Client: How does a small binder grip a surface where a few nonpolar side chains lie among charged residues and loops with exposed backbone? My target is a DJ-1/PfpI domain-containing protein from Alcanivoracaceae.

Target: MNLDKPLLMLVTSASEMGENQPTGLWLEEFAVPYLLFKENKIPVVVASPKGGRIPVDPNSAPDDSKKEAWAEAVDVLQNTRELEMVWEDHFAGVFVPGGHGAMFDMPDNPLVAAVMERTWAQGGLLGAVCHGPAALVGLRDEQGAPLVQNKTVACFTNSEEREVGLDEVMPFLLASRLEDLGAQLDLADDFAAHAVTDGKLVTGQNPQSSHVVAEAVINQLYSE

Starting minibinder: MEENLTEEQKKRREFFERKYKNSPAFRELARAFGLDPDFDPDNFDFDENEEAIERVYDFYYGD

Folding the sequences together gives this model.
Amino acid sequence: MNLDKPLLMLVTSASEMGENQPTGLWLEEFAVPYLLFKENKIPVVVASPKGGRIPVDPNSAPDDSKKEAWAEAVDVLQNTRELEMVWEDHFAGVFVPGGHGAMFDMPDNPLVAAVMERTWAQGGLLGAVCHGPAALVGLRDEQGAPLVQNKTVACFTNSEEREVGLDEVMPFLLASRLEDLGAQLDLADDFAAHAVTDGKLVTGQNPQSSHVVAEAVINQLYSE
Amino acid sequence: MEENLTEEQKKRREFFERKYKNSPAFRELARAFGLDPDFDPDNFDFDENEEAIERVYDFYYGD
Repeated sequence: MNLDKPLLMLVTSASEMGENQPTGLWLEEFAVPYLLFKENKIPVVVASPKGGRIPVDPNSAPDDSKKEAWAEAVDVLQNTRELEMVWEDHFAGVFVPGGHGAMFDMPDNPLVAAVMERTWAQGGLLGAVCHGPAALVGLRDEQGAPLVQNKTVACFTNSEEREVGLDEVMPFLLASRLEDLGAQLDLADDFAAHAVTDGKLVTGQNPQSSHVVAEAVINQLYSE
Repeated sequence: MEENLTEEQKKRREFFERKYKNSPAFRELARAFGLDPDFDPDNFDFDENEEAIERVYDFYYGD
């Protein structure tokens, strides 16, 4: 399998939410897809809005059984590319892992929107998992409509957000915002593995969906 | 002037107008595309900005 262009993995640089509460990337949502993409020989560029070392949400730290397995992915996160240095490059797709940090630096970042809108316009894939679909919120298609309008998507649900107790801290409820933009939500039970493919748009619901969403991304990258 | 536009120029101007009017992210990146950051979206001079319009189109659809 050969791609002419790399996949961009775009990760949050946000380290705090609201009232100085720590947050960041949800490690499983980067590590599992990254290692699977590498295993499938997909060239990957890892970038973040600020570049450099990525804040990892402390609640997503690997347990002892995963420390060795994810060590390479953790190492990559120590020195990511700055988005401003790569946003004009060409990508076969963009994949946005979640973590609550993504809610704070993805929806309003003009470079995020520019690289993702360009990738979509050129026929590339957009993928996201958990809170990563926050990066879709500000995207417009060629006609100026929300990119997610009439698309079927998964994302971290309102009930999952309430279960983790962060619904009052988030700037908005992600599932509600996507639905308000015209997305059709396809959601499973809380914390169940679930991924949705709608053409070149591939989305996963939660951290438990990391593997299935990455598989769906790989399958879509090599379809026709 | 407008009467002598090529089909490619018409296509690029139509795309630019839609993108510009409907994408807040695009407006924040005006300088990266060679546009005055304070340009007026409702009174845009297409003749004066043809190079920038081409740069925008090429960013999305180049090659």

Consultant: It has to cover the nonpolar spots while giving buried polar groups a partner. Initially, binder helix 1 meets target Glu117 and the loop around Glu142, helix 2 covers target Pro110 and Trp87, and helix 3 lies against target Ala114 and Arg118. All structures and binding changes here are computed, with no confirmation by measurement. Each candidate is made from, and compared with, the best design so far, called the template.

Client: Does R18G/E28T/F59L weaken or strengthen binding?

Consultant: It is predicted to weaken binding greatly. In the template, binder Arg18 hydrogen-bonds to the backbone of target Glu142, binder Glu28 rests on target Pro110, and binder Phe59 fits among target Trp87, Glu88, Ala114 and Arg118. The candidate has no reliable placement. Leucine may underfill the ring's space and glycine may loosen helix 1, but neither effect is isolated.

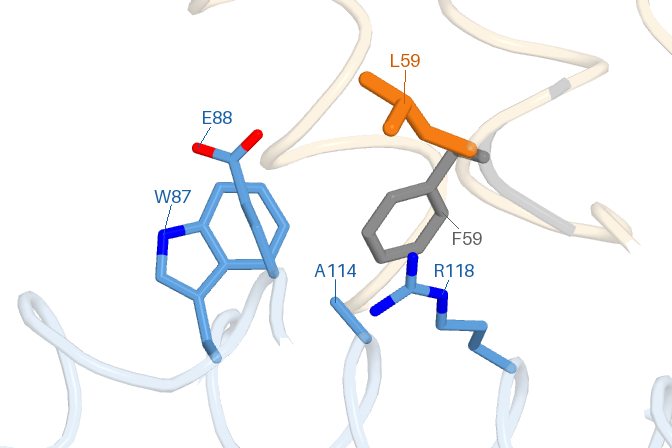
F59L overlaid on the template's pose near target Trp87, Glu88, Ala114 and Arg118, with the old side chain gray, the new one orange and target residues blue. The close-ups each come from a single predicted structure, whose polar contacts are dashed; the text follows the consensus of the predictions, so the two can differ.

Client: Does K19N/Y61N/G62L make the association less stable?

Consultant: Yes, far less stable in the prediction, with no dependable bound structure. Binder Lys19 ordinarily forms a salt bridge with target Glu117, binder Tyr61 leans on target Ala121 and Glu142, and binder Gly62 grazes target Gln122. The short, neutral asparagines probably replace neither the charge nor the ring.

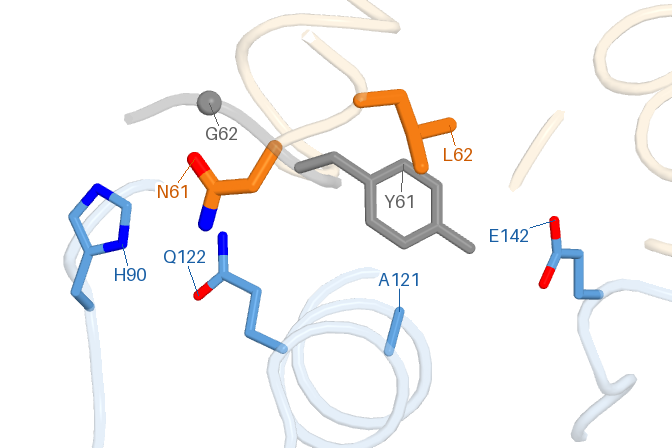
Y61N and G62L overlaid on the template's pose, with target His90, Ala121, Gln122 and Glu142.

Client: Would R18S/E28M count as affinity maturation?

Consultant: No, it erodes predicted affinity. Binder Met28 keeps the contact with target Pro110, while binder Ser18 only skims target Glu142 to Gly144, without arginine's hydrogen bond. Either substitution could be responsible.

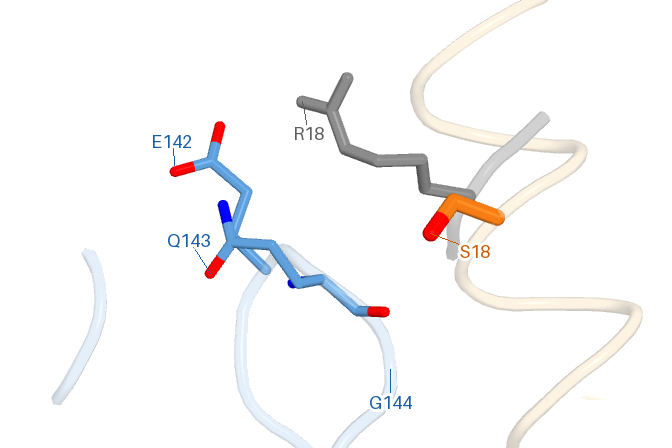
R18S beside target Glu142, Gln143 and Gly144.

Client: Can I order E28K without worrying about losing binding?

Consultant: No, binding is expected to drop. Binder Glu28 lies against target Pro110, but the lysine version cannot be placed with confidence, so the contacts do not explain the loss.

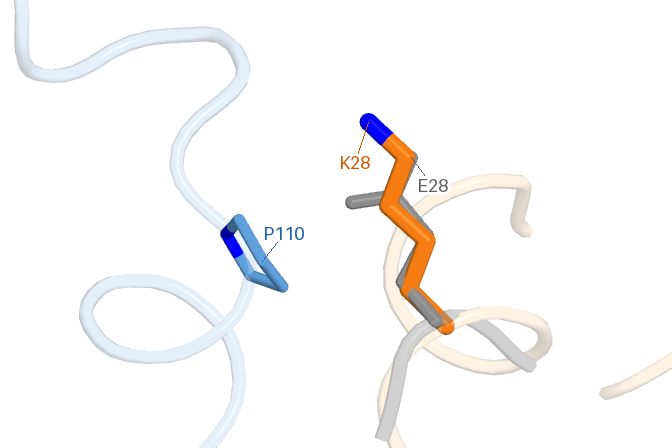
E28K beside target Pro110.

Client: Does the R18S/D63L candidate bind more tightly than the template?

Consultant: No, much less tightly as modelled, and its position is uncertain. It removes the arginine that reaches the backbone of target Glu142 and makes the binder's last residue, which brushes target His90, nonpolar. Both candidates with Ser18 lose, though neither tests it alone.

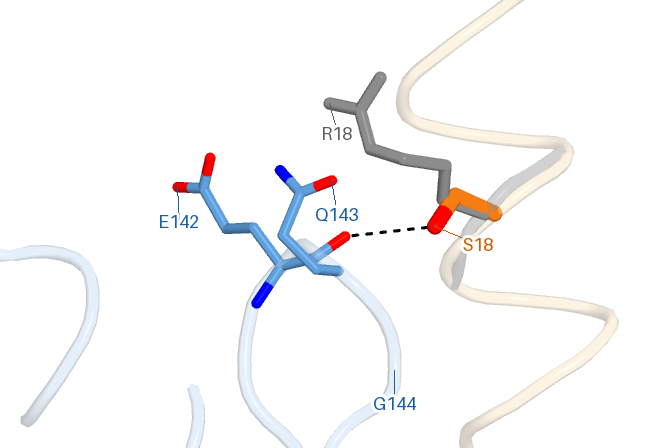
R18S with the target loop of Glu142, Gln143 and Gly144.

Client: Is K19R/A25I/L29W favourable for binding?

Consultant: No, it is predicted to be unfavourable, despite new contacts. Binder Arg19 keeps the salt bridge and adds hydrogen bonds to the backbone of target Arg140 and Asp141. Binder Ile25 extends beyond target Pro110 to Asp108, Ala113 and Gly138. However, binder Trp29 trades target Leu111 for Ala114, and binder Ala32 leaves target Trp87. The added bulk may shift helix 2.

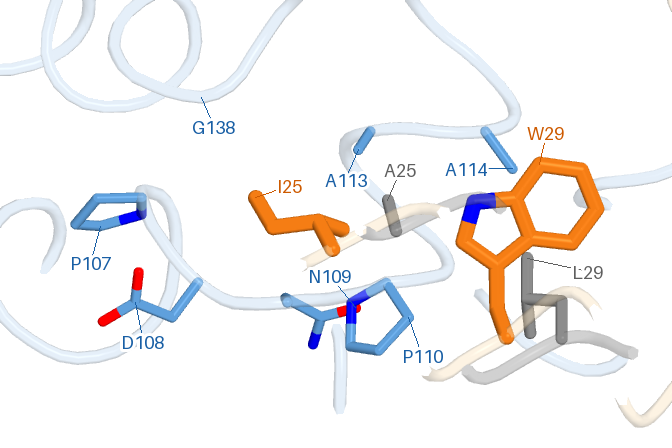
A25I and L29W near target Asp108, Pro110, Ala113, Ala114 and Gly138.

Client: Does L29W alone weaken or strengthen binding?

Consultant: It weakens predicted binding. Binder Leu29 nestles against target Pro110 and Leu111, whereas tryptophan yields no trustworthy arrangement. Its large ring is probably a poor fit there, which may also account for part of the previous loss.

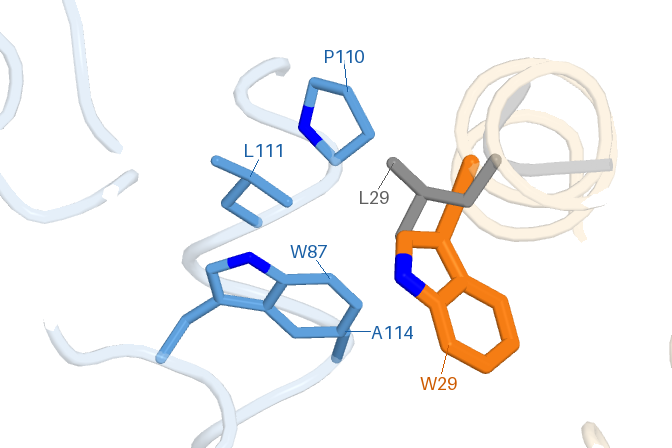
L29W among target Trp87, Pro110, Leu111 and Ala114.

Client: Does E28I/L29Y/F59Q destabilize the association?

Consultant: Yes, sharply, according to the prediction, and no clear binding position emerges. The first two substitutions alter the binder's cover over target Pro110, while the third puts a polar amide where a ring meets target Trp87 and Ala114. Both candidates lacking binder Phe59 fare very poorly, suggesting that the ring matters, though other substitutions accompany each.

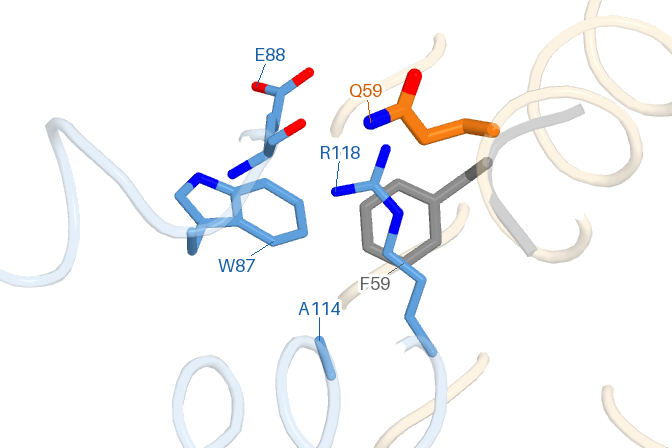
F59Q overlaid on the template's pose, with target Trp87, Glu88, Ala114 and Arg118.

Client: Would L35F be an affinity-maturing change?

Consultant: No, computed affinity stays flat. Neither side chain at this binder loop position keeps contact with the target. The starting design remains the template.

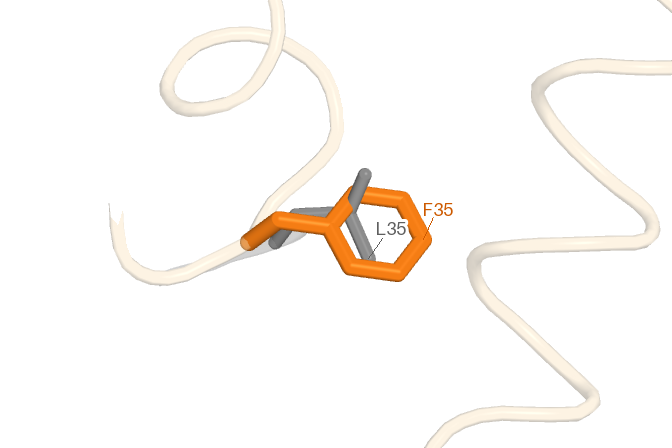
L35F, with no target residue close enough to draw.

Client: Can I order A25N/Y61F without risking binding?

Consultant: Yes, binding is predicted to improve, and this becomes the template. Where alanine meets only target Pro110, binder Asn25 also touches target Asp108 and hydrogen-bonds to the backbone of target Pro107. Binder Phe61 keeps tyrosine's contacts with target Ala121 and Glu142, and binder Asp63 gains a backbone hydrogen bond to target His90. An amide pairing with exposed backbone is a plausible reason, but the substitutions share the credit.

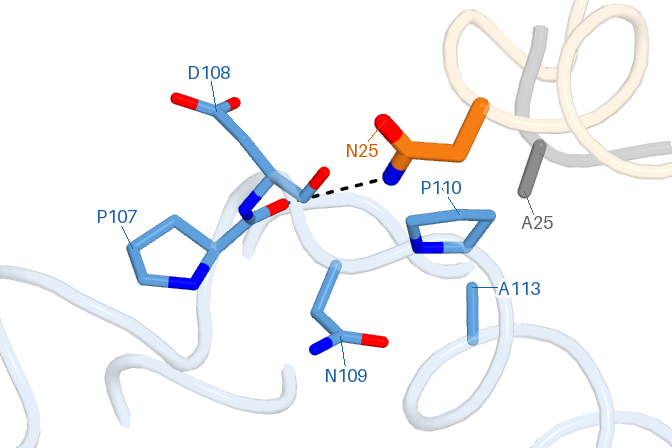
A25N near target Pro107, Asp108, Asn109, Pro110 and Ala113.

Client: Does the R18A candidate bind more tightly than this template?

Consultant: Yes, more tightly in the model, and it is carried forward. Binder Ala18 gives up the hydrogen bond to target Glu142 but still touches target Gln143. Binder Phe15 settles against target Glu142, binder Lys19 bonds to the backbone of target Arg140, and binder Ser23 contacts that same arginine. Alanine favours a helix more than glycine or serine does, so it may let helix 1 sit closer while holding its shape.

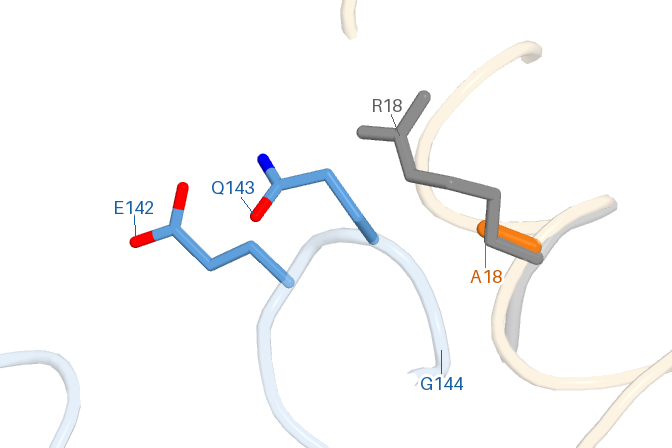
R18A beside target Glu142, Gln143 and Gly144.

Client: Is N22Y a favourable change?

Consultant: No, the prediction is unfavourable. Like asparagine, binder Tyr22 touches target Gly144 and makes a backbone hydrogen bond to target Arg140. Binder Leu29 regains contact with target Pro110, but binder Asn25 loses its bonds to the backbone of target Pro107 and Gly138. The larger ring seems to cost interactions a few residues away.

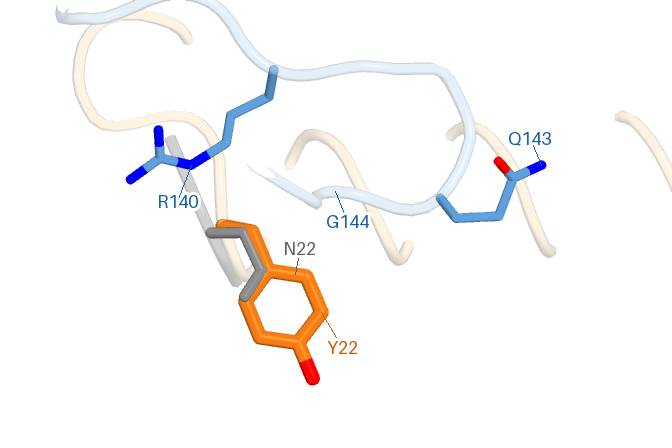
N22Y beside target Arg140, Gln143 and Gly144.

Client: Does R13Y/E28R/D36P weaken or strengthen binding?

Consultant: It strengthens modelled binding, and all three enter the template. Binder Arg28 still lies on target Pro110 and adds a hydrogen bond to the backbone of target Asp108, although binder Leu29 loses touch with target Ala114. Binder positions 13 and 36 make no lasting contact before or after. Arginine's reach and hydrogen bonding may offer what lysine does not, but its contribution is not isolated.

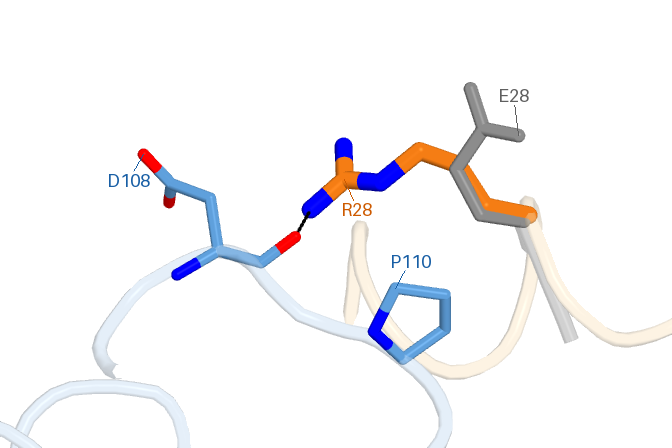
E28R beside target Asp108 and Pro110.

Client: Does F15K/L29M make the complex less stable?

Consultant: Yes, predicted stability falls steeply, leaving no credible bound arrangement. In the template, binder Phe15 rests against target Glu142, and binder Leu29 spans target Trp87 and Pro110. Lysine might seem a natural partner for glutamate, but two flexible chains may pack less well than the ring and branched chain they replace.

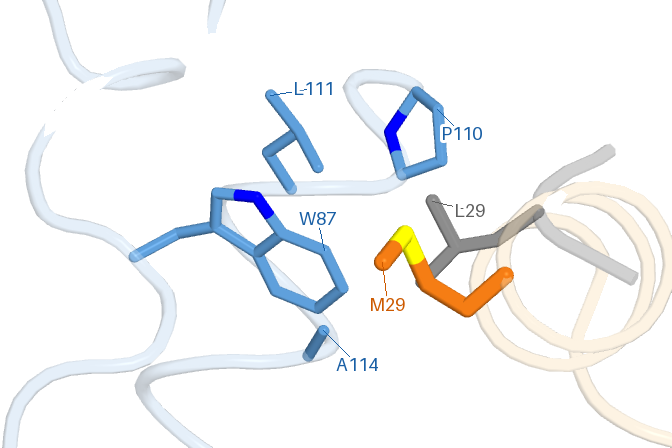
L29M overlaid on the template's pose, with target Trp87, Pro110, Leu111 and Ala114.

Client: Would E2P/F39V/P41L mature affinity?

Consultant: Yes, predicted affinity rises, so this becomes the template. All three sit in binder loops, with no persistent target contact in either version. The contacts do not explain the gain, though an effect on the binder's own shape is possible.

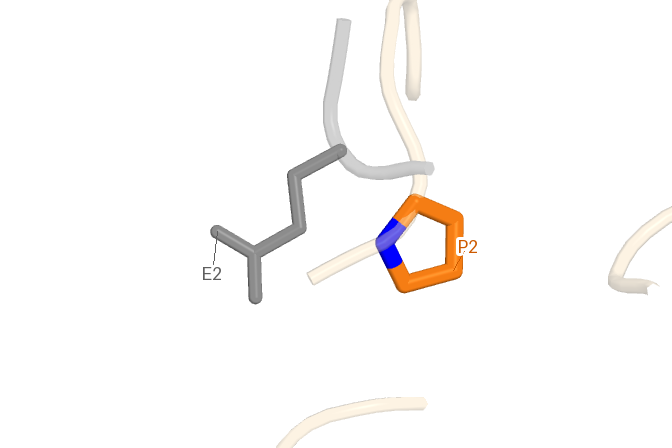
E2P, with no target residue near enough to show.

Client: Can I order F15K/F33E/D63S and expect to keep binding?

Consultant: No, expect a large predicted drop, with no reliable placement. It removes the binder rings lying on target Glu142 and Trp87, and alters the residue that makes a backbone bond to target His90. Glutamate is probably a poor cover for tryptophan, and F15K appears in another large loss, but the blame cannot be divided.

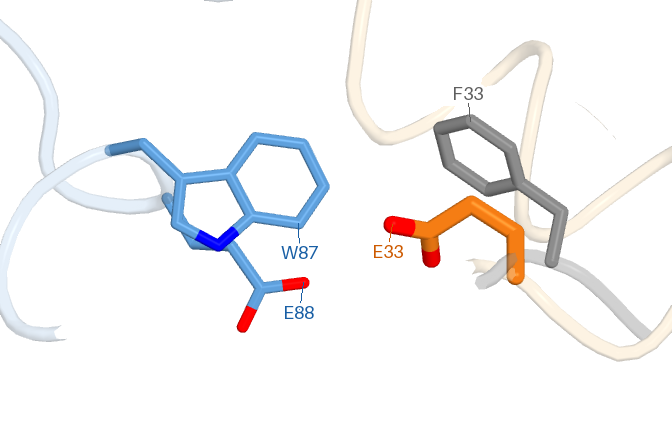
F33E overlaid on the template's pose, with target Trp87 and Glu88.

Client: Does the R28M/F33M/F61N candidate bind more tightly than the template?

Consultant: No, it is computed to bind far less tightly. Binder Met28 stays on target Pro110 but lacks the bond to target Asp108, and binder Met33 still meets target Trp87. Binder Asn61 only grazes target Gln122 and Glu142, where phenylalanine rests against the latter. Binder Leu29 also slips from target Pro110 to Ala114. Lost hydrogen bonding and lost ring packing may both contribute.

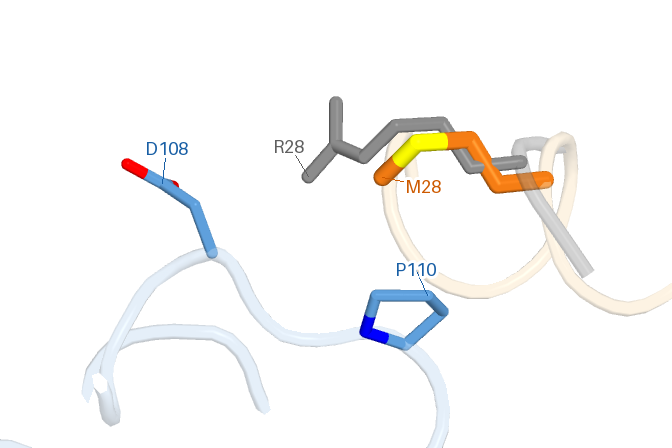
R28M beside target Asp108 and Pro110.

Client: Is M1P/E14D favourable for binding?

Consultant: It is predicted to be neutral, so the template stands. Neither the binder's first residue nor position 14 in helix 1 engages the target steadily, before or after.

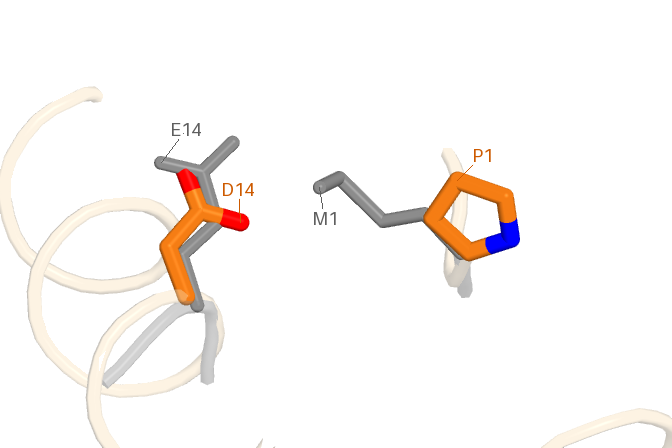
M1P and E14D, with no target residue within drawing range.

Client: Which design is best overall?

Consultant: The one carrying E2P/R13Y/R18A/A25N/E28R/D36P/F39V/P41L/Y61F. It is predicted to bind far better than the start, and its interface is modelled with confidence.

Final sequence: MPENLTEEQKKRYEFFEAKYKNSPNFRRLARAFGLPPDVDLDNFDFDENEEAIERVYDFYFGD

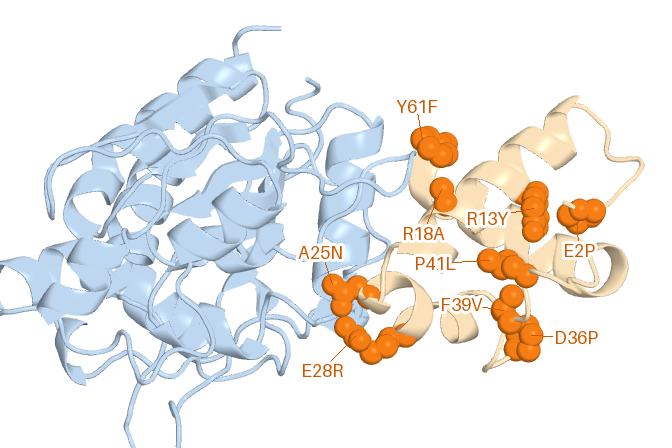
The whole final complex, with the target pale blue, the binder pale orange and side chains that differ from the start as orange spheres.

Client: What does this target want from a binder?

Consultant: The predictions favour well-fitted nonpolar packing. Binder Leu29, Phe33 and Phe59 gather around target Trp87, binder Phe15 and Phe61 lie against target Glu142, and binder Tyr60, which is never varied, covers target Glu117 and Arg118.

They also favour polar side chains that reach the target's loop backbone: binder Asn25 to target Pro107 and Gly138, binder Arg28 to target Asp108, and binder Lys19 to target Arg140, alongside its salt bridge with target Glu117. Binder position 18 does best with a small alanine.

In the binder, they disfavour tyrosine at 22, lysine at 28 and tryptophan at 29, each tested alone. They also argue against giving up the aromatic rings at 15, 33, 59 and 61, although that evidence comes only from combined substitutions.